# Reading a nanobody interface on a DUF493 protein

The binder covers a mixed surface on a bacterial DUF493 domain-containing protein: the N-terminal helix, a later helix, part of a strand and the C-terminal tail. Exposed hydrophobic side chains lie there among charged residues and accessible backbone groups.

Target sequence: MSDDLLLRLKEKLDEHHSFPCPYTFKFIVPLAKFAEMVELLKGFKFTTRESRTGKYISFTAELHMESSERVISIYRAAASIEGLIAL

The binder is a 119-residue nanobody, which starts as: EVQLVESGGGLVQPGGSLRLSCAASGFDFDLSWMSWVRQAPGKGLEWVATIMGRVDLTDYVDSVKGRFTISRDNAKKSLYLQMNSLRAEDTAVYYCARIYNYRGEIAYRGQGTLVTVSS

Predicted starting complex, target first:
Amino acid sequence: MSDDLLLRLKEKLDEHHSFPCPYTFKFIVPLAKFAEMVELLKGFKFTTRESRTGKYISFTAELHMESSERVISIYRAAASIEGLIAL
Amino acid sequence: EVQLVESGGGLVQPGGSLRLSCAASGFDFDLSWMSWVRQAPGKGLEWVATIMGRVDLTDYVDSVKGRFTISRDNAKKSLYLQMNSLRAEDTAVYYCARIYNYRGEIAYRGQGTLVTVSS
């Protein structure tokens, strides 16, 4: 399921985008995972928004992506962060 | 607070059709990855279908490909599962789920709706 879904995502990205192009990532992480998320996005610009309770932080990053494979690699790396919700 | 409320289950004959609905609230439904999962009597959870929020990407377990269609209506904050050509092995409690990412781990799910396929 998971590897097949990423392959299908790559196919859809190639169908709907002309790489290189900007791509917007949105992630929601528990506050405890803030540092891991910052490290994942190291070298990129992003904005954050804290939840009303302060227990979660959403990250929004528009990255210049050279290929669909680069987009997929970020989704794969993000999935290693426990409690992260990819949007 | 995240809420997911499934409906549309019932008793149906083999070969029949049902449409399941899931009303979502308390989170950004429009961007969320959503799934249907099911639990047959005495069995563990089985993933059925996933839909992404941002691209028109869907995926299905092999046993339902060509028979089931996952869809969403972001204006109504609703997730759907159209089930056609139903078989006895489709009998299960069906759950609407918000998943963490492409790996499919469930972050939140509803109470479920029972689908019984029997002669």
């Amino acid at each position: 399921m998971s590897d097949d879904l990423l392959l299908r995502l790559k196919e859809k990205l190639d169908e709907h985008h002309s790489f290189p192009c900007p791509y917007t990532f949105k992630f929601i992480v528990p506050l405890a995972k803030f540092a891991e998320m910052v490290e994942l996005l190291k070298g990129f610009k992003f904005t954050t928004r804290e939840s009303r309770t302060g227990k979660y932080i959403s990250f929004t990053a528009e990255l210049h992506m050279e290929s669909s494979e680069r987009v997929i690699s970020i989704y794969r790396a993000a999935a290693s962060i426990e409690g992260l919700i990819a949007l | 607070e995240v809420q997911l409320v499934e409906s549309g289950g019932g008793l149906v004959q083999p070969g029949g059709s049902l449409r399941l609905s899931c009303a979502a609230s308390g989170f950004d439904f429009d961007l969320s990855w959503m799934s249907w999962v099911r639990q047959a009597p005495g069995k563990g959870l089985e993933w059925v279908a996933t839909i992404m929020g941002r691209v028109d990407l869907t995926d299905y377990v092999d046993s339902v490909k060509g028979r089931f269609t996952i869809s969403r209506d972001n204006a109504k904050k609703s997730l759907y599962l159209q089930m056609n050509s139903l078989r006895a092995e489709d009998t299960a409690v069906y759950y609407c789920a918000r998943i963490y990412n492409y790996r499919g781990e469930i972050a939140y799910r509803g109470q479920g709706t029972l689908v019984t396929v029997s002669s």

All structures and outcomes here are computed predictions, and real binding may differ. Numbering runs sequentially along each chain, without an antibody scheme, and residues belong to the binder unless marked as the target's. Each round makes swaps in the parent sequence, the best design so far, which changes only where stated.

## CDR3 and the target's helices and tail

Q: Round 1 pairs Y102F with G104P in CDR3. Y102 rests against target S2, L6, R76 and A79, while G104 grazes target M1. Where does the variant stand relative to the parent sequence?

A: Behind it in predicted binding. No reliable pose emerges, and either the missing hydroxyl or proline's restricted backbone could be responsible.

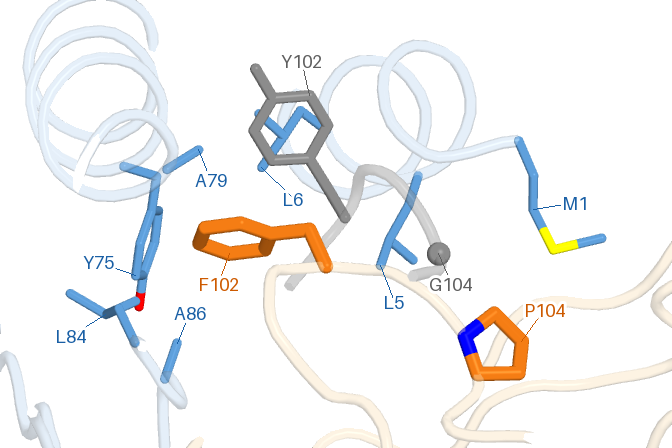
Y102F and G104P are shown near target M1, L6, Y75 and A79, with old side chains gray, new ones orange and target residues blue. Throughout, dashed lines are the polar contacts of just the one model drawn; the description keeps to bonds found in a majority of the models.

Q: Round 2 combines R98I and Y100N in CDR3. Both original residues touch target I85, and Y100 also meets target G83 and forms a backbone-to-backbone hydrogen bond with target A86. Is this an upgrade?

A: No, it is a large predicted downgrade, with no dependable pose. Shorter side chains may leave the target's tail poorly covered, though the swaps cannot be judged separately.

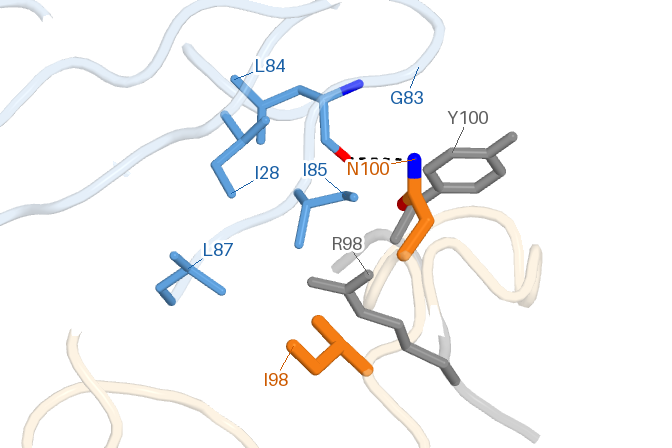
R98I and Y100N appear beside target I28, G83, I85 and L87.

## CDR2, CDR1 and the target's strand and first helix

Q: Round 3 makes R54P in CDR2. R54 lies against target Y23 and L87, and hydrogen-bonds to target Y75 and the backbone of target T24 and L87. With this sole difference, would binding remain the same?

A: No, it is expected to fall sharply, and the binder cannot be placed with confidence. Proline cannot donate arginine's hydrogen bonds and may also distort the loop.

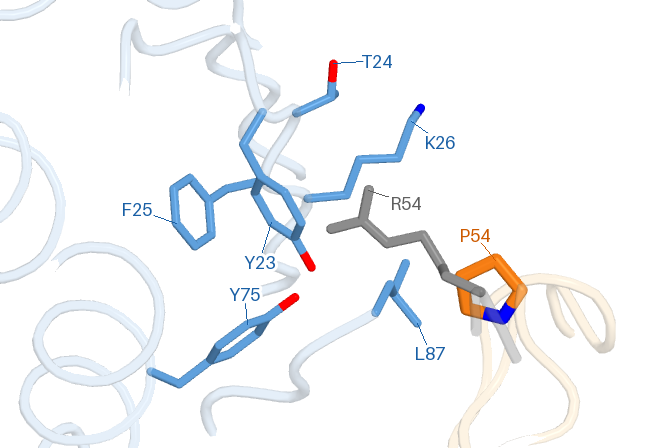
R54P is laid onto the earlier pose beside target Y23, T24, Y75 and L87.

Q: Round 4 makes D59E in CDR2, where D59 touches target L5 and R8 and forms a salt bridge with the latter. Is this an upgrade or a downgrade?

A: A predicted upgrade, and E59 enters the parent sequence. Glutamate keeps the salt bridge but loses the packing and sits near the like charge of target D4, so the contacts do not explain the gain.

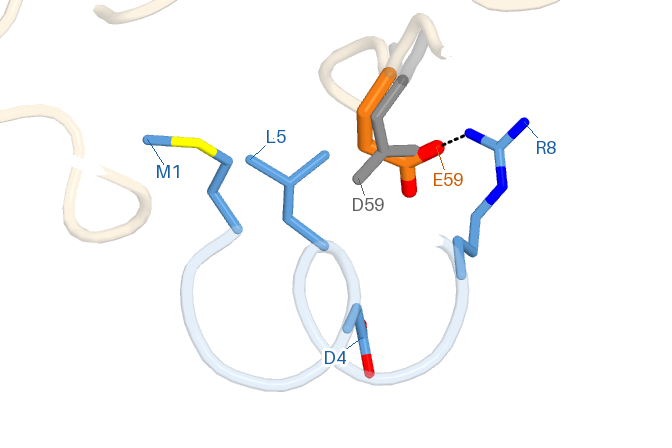
D59E is shown with target M1, D4, L5 and R8.

Q: Round 5 joins L31N in CDR1 with E59D. L31 touches target L87, while E59 pairs with target R8 near target D4. Where does this variant stand?

A: Ahead in predicted binding, and both swaps carry forward. N31 still touches target L87, and D59 both packs and pairs with target R8. Only L31N now differs from the start, so it accounts for the net gain, perhaps because a polar side chain suits a partly exposed position.

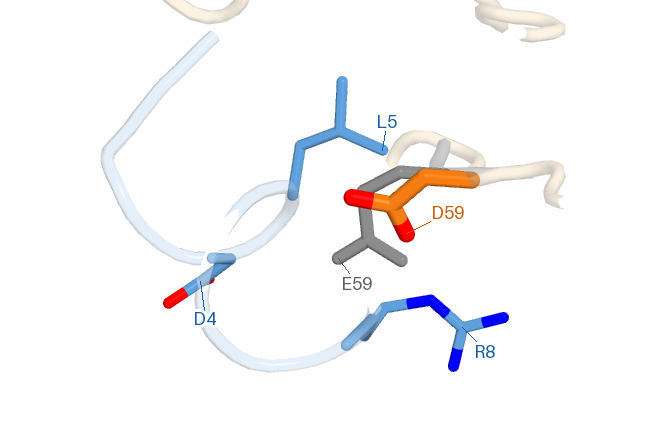
E59D appears beside target D4, L5 and R8.

Q: Round 6 makes L57V in CDR2. L57 nestles against L5, R8, L9 and K12 on the target's first helix. Is this an upgrade?

A: Yes, a predicted upgrade, and V57 joins the parent sequence. Valine keeps the same neighbours, while T50 and M52 gain contact with target L5. D59 loses its salt bridge and nears target D4. The shorter side chain may let CDR2 settle closer to the helix.

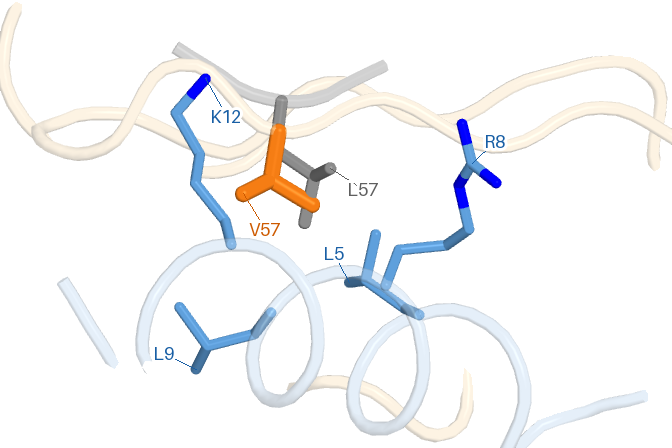
L57V is shown against target L5, R8, L9 and K12.

Q: Round 7 makes D59E in this new setting, where D59 touches target D4 and L5. Would binding remain the same?

A: Yes, about the same in the prediction, so D59 stays. Glutamate keeps those contacts and the like-charge neighbour. Its earlier advantage apparently depends on the surrounding residues.

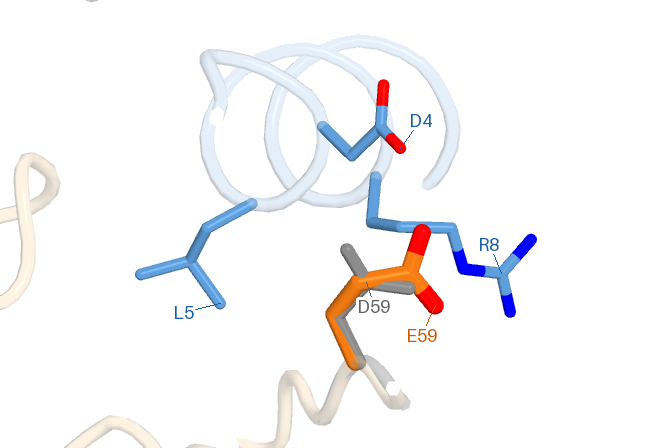
D59E is drawn with target D4, L5 and R8.

Q: Round 8 makes D30S in CDR1, where D30 has no lasting target contact. Is this an upgrade or a downgrade?

A: Neither; it is a predicted sideways move. Serine also makes no steady contact, which probably explains the tolerance. Elsewhere, D59 regains its salt bridge to target R8, while K65 brings a like charge near that arginine.

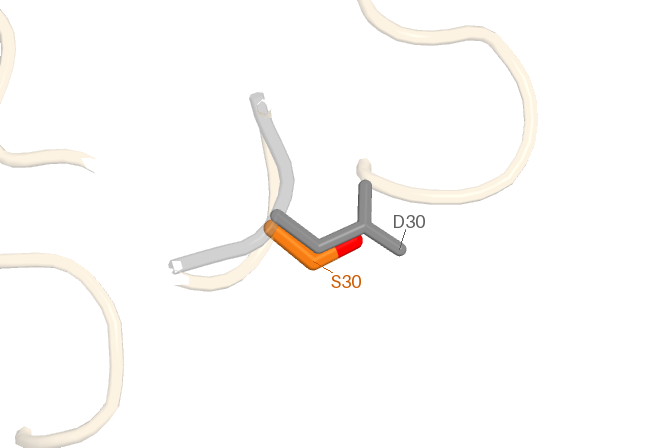
D30S is shown with no target residue close enough to draw.

## The binding loops across both helices and the strand

Q: Round 9 makes Y102F alone. Y102 sits between the target's helices, touching its S2, L6, R76 and A79. Where does the variant stand?

A: Far behind in predicted binding. Phenylalanine touches target M1, Y75 and A79. Y100 loses its backbone bond to target A86, N101 gains one to target L84, and R54 leaves target K26. D59 pairs with target R8, with K65 nearby. The tyrosine hydroxyl plausibly helps position the ring and its loop.

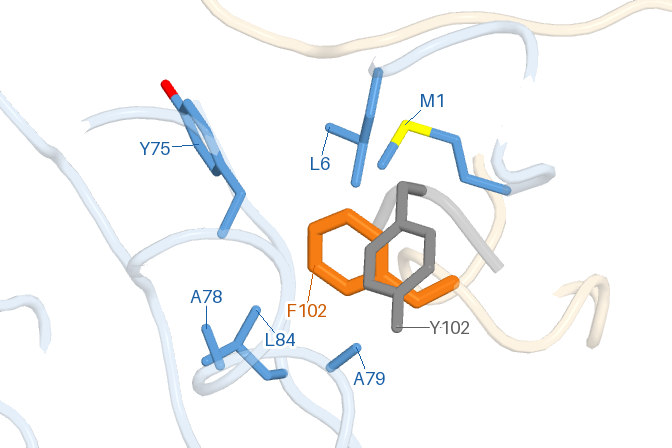
Y102F is shown near target M1, L6, Y75 and A79, with the old binder laid onto the new pose.

Q: Round 10 couples D28E in CDR1 with Y102V. D28 only brushes target L87, while Y102 spans both target helices. Is this an upgrade?

A: No, it is a large predicted downgrade, despite salt bridges from E28 to target K26 and R49 and a hydrogen bond from N101 to the backbone of target L84. V102 touches just target L6 and Y75. Losing tyrosine is the likelier cause, although neither swap is isolated.

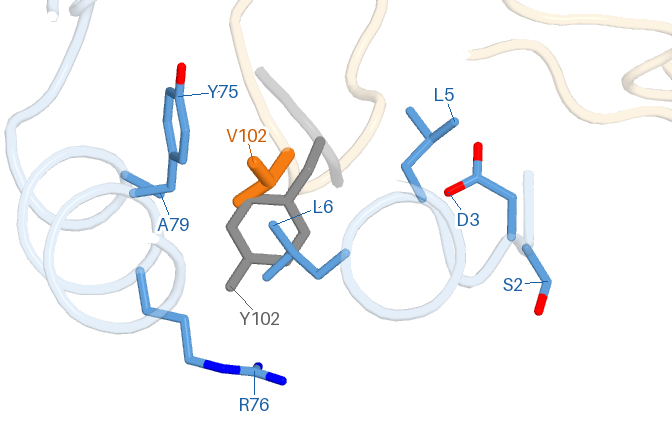
Y102V appears among target S2, L6, Y75, R76 and A79.

Q: Round 11 makes V55I in CDR2, where V55 leans on target L9. Would binding remain the same?

A: Yes, predicted binding is about unchanged. Isoleucine keeps target L9 and reaches target Y23, while K65 approaches target R8. There seems to be room for the extra carbon but little reward.

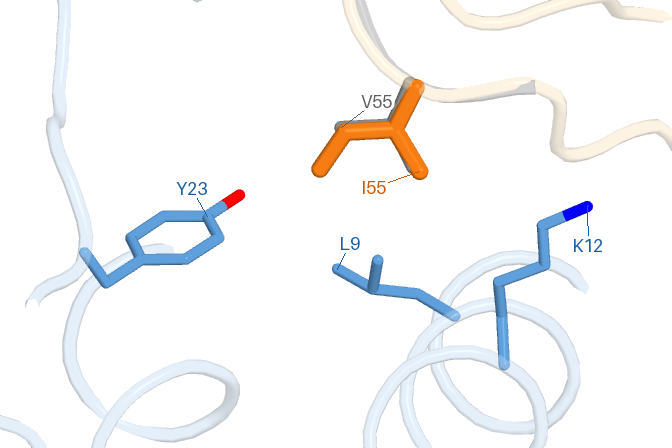
V55I is shown beside target L9, K12 and Y23.

Q: Round 12 makes R54K. R54 now rests on target K26 and hydrogen-bonds to the backbone of target T24 and L87. Is this an upgrade or a downgrade?

A: A large predicted downgrade. Lysine retains only the bond to target T24. Positive charge alone seems insufficient, whereas arginine's broad guanidinium group can link strand and tail at once.

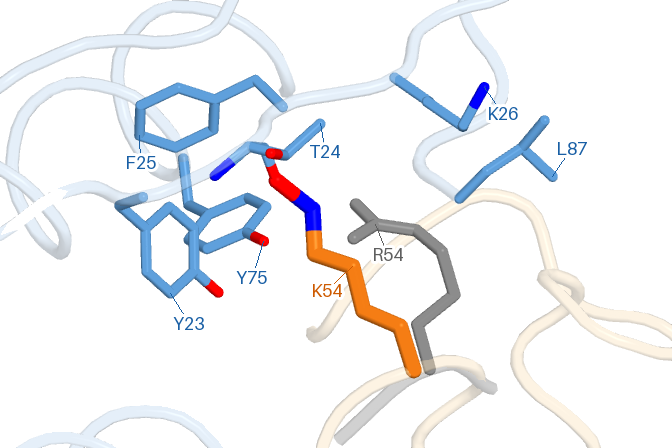
R54K is drawn with target T24, K26, Y75 and L87.

Q: Round 13 makes D56E in CDR2. D56 hydrogen-bonds through its backbone to target K12. Where does the variant stand?

A: About level with the parent sequence in predicted binding. The bond persists, probably because a backbone contact depends little on side-chain length.

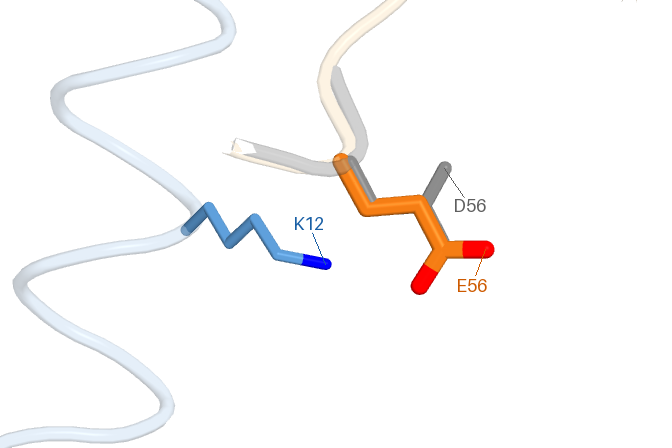
D56E appears next to target K12.

## The flanks of CDR2 and the CDR3 loop

Q: Round 14 makes T50F at the base of CDR2, where T50 touches target L5. Is this an upgrade?

A: No, it is a large predicted downgrade. Phenylalanine reaches target M1 and L5, but W33 and M52 both lose that leucine, and D59 moves away from target D4. The bulky ring likely crowds out its neighbours' packing.

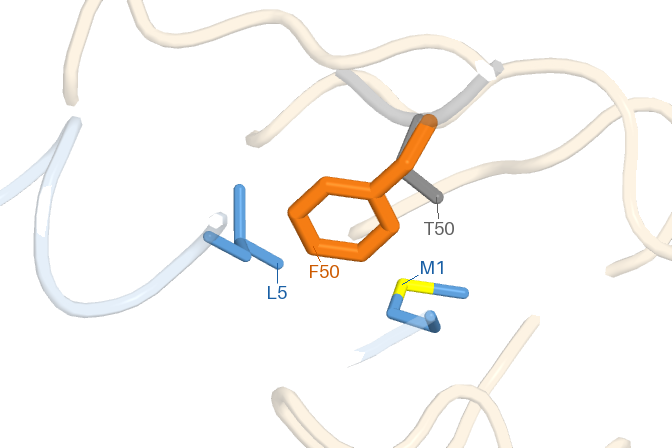
T50F is shown against target M1 and L5.

Q: Round 15 combines R98L and Y102D. R98 now only skims target I28, I85 and L87, while Y102 contacts target S2, L6, R76 and A79. Would binding remain the same?

A: No, it is expected to drop steeply, and no trustworthy pose results. Aspartate probably fits poorly in the ring's partly hydrophobic site, but R98L may contribute too.

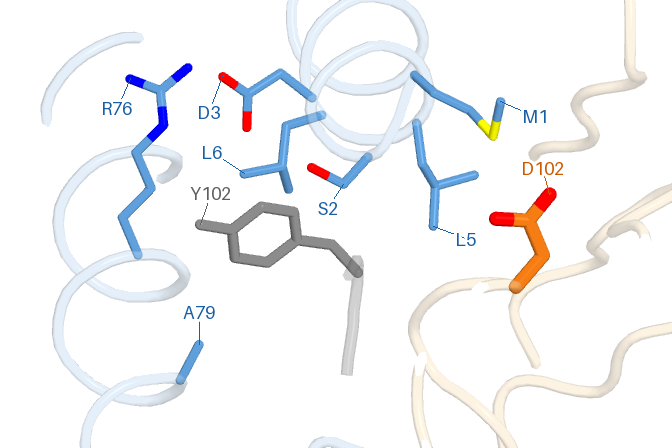
Y102D is laid onto the earlier pose near target S2, L6, R76 and A79.

Q: Round 16 makes Y102N alone, replacing the ring between the target's helices with a small amide. Is this an upgrade or a downgrade?

A: A large predicted downgrade, with the binder's placement uncertain. Taken with Y102F, this suggests that the site needs both the ring and its polar tip.

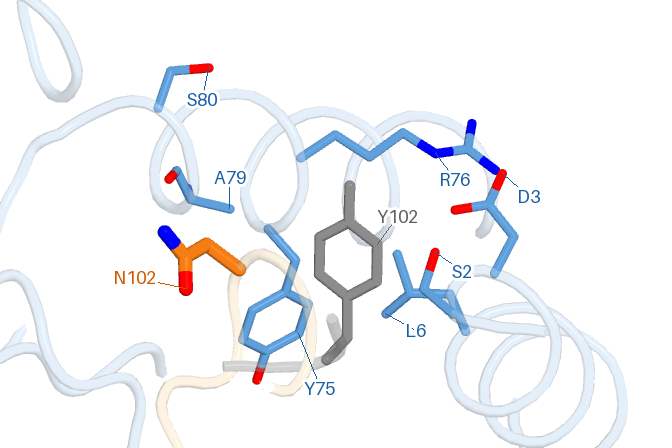
Y102N is laid onto the earlier pose beside target S2, L6, R76 and A79.

Q: Round 17 makes T50G, removing the side chain that meets target L5. Where does the variant stand?

A: Behind in predicted binding. Glycine scarcely reaches target L5, and M52 and D59 lose it as well. D59 regains its salt bridge to target R8, with K65 nearby. Threonine seems to fill a space that glycine leaves empty and phenylalanine overfills.

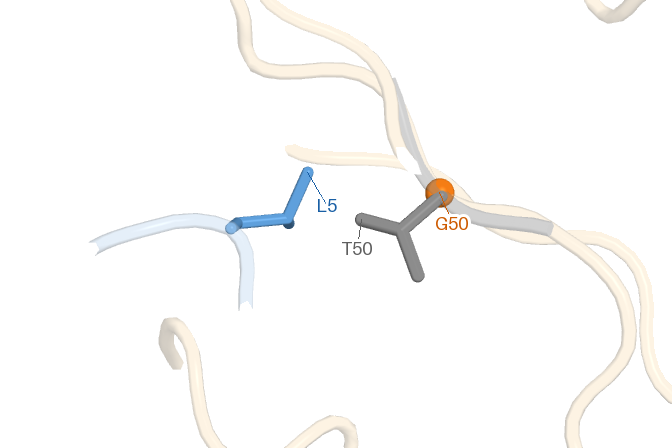
T50G is drawn beside target L5.

Q: Round 18 pairs R98Y with Y100I. R98 lightly contacts target I28, I85 and L87, while Y100 covers target G83 and I85 and bonds to the backbone of target A86. Is this an upgrade?

A: No, it is a large predicted downgrade, without a reliable pose. Branched isoleucine may disturb the backbone pairing, or the new tyrosine may crowd the loop.

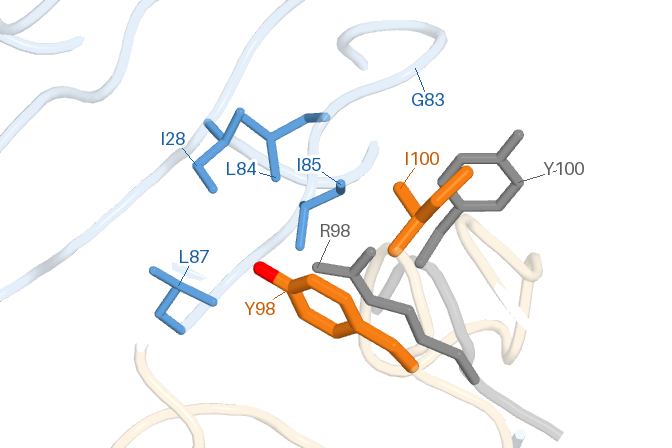
R98Y and Y100I appear with target I28, G83, I85 and L87.

Q: Round 19 makes D59K, reversing the charge of a residue that touches target D4 and L5. Would binding remain the same?

A: No, it is expected to decrease greatly. Lysine contacts target D4 and R8. Repulsion from that arginine may outweigh any attraction to the aspartate, consistent with both acidic residues being accepted here.

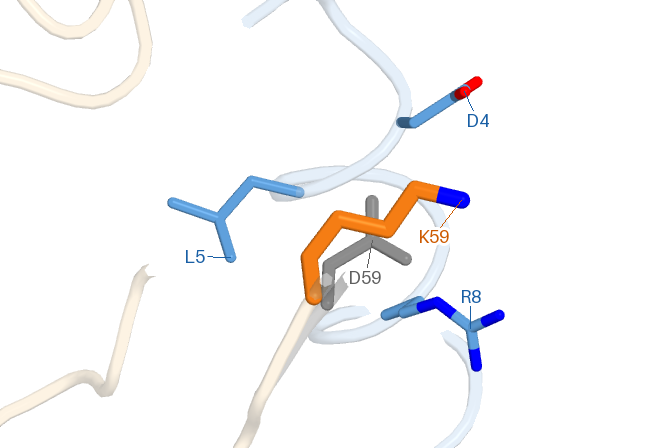
D59K is shown among target D4, L5 and R8.

## The whole interface

The best design comes from round 6. It carries L31N and L57V, and its predicted binding is far better than the start's.

Final sequence: EVQLVESGGGLVQPGGSLRLSCAASGFDFDNSWMSWVRQAPGKGLEWVATIMGRVDVTDYVDSVKGRFTISRDNAKKSLYLQMNSLRAEDTAVYYCARIYNYRGEIAYRGQGTLVTVSS

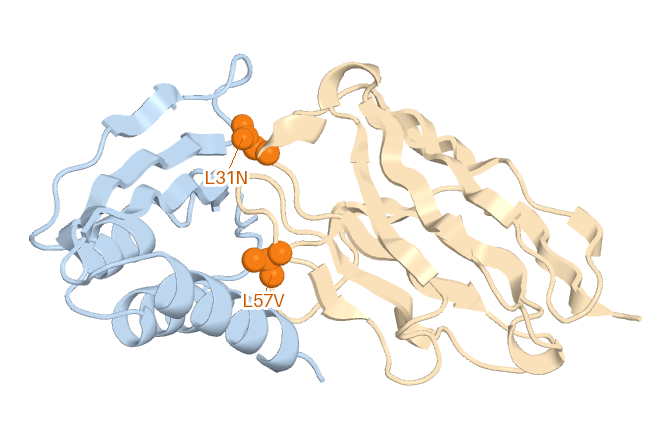
The final complex shows the target in pale blue and the binder in pale orange, with the L31N and L57V side chains as orange spheres.

The predictions favor an interface anchored by arginine at 54, linking the backbone of the target's strand and tail, and tyrosine at 102, seated between its helices. Even the close substitutes lysine and phenylalanine fare badly. They also favor keeping R98 and Y100 along the tail, although these are only ever swapped alongside another residue.

On the target's first helix, the modelled preference is for compact side chains, valine at 57 and threonine at 50, which appear to let W33 and M52 share target L5. Position 59 suits an acid, and position 31 prefers asparagine to leucine. Positions 30, 55 and 56 accept the modest swaps tried without clear gain. The predictions argue against a bulky ring or glycine at 50, a positive charge at 59, and replacing either anchor.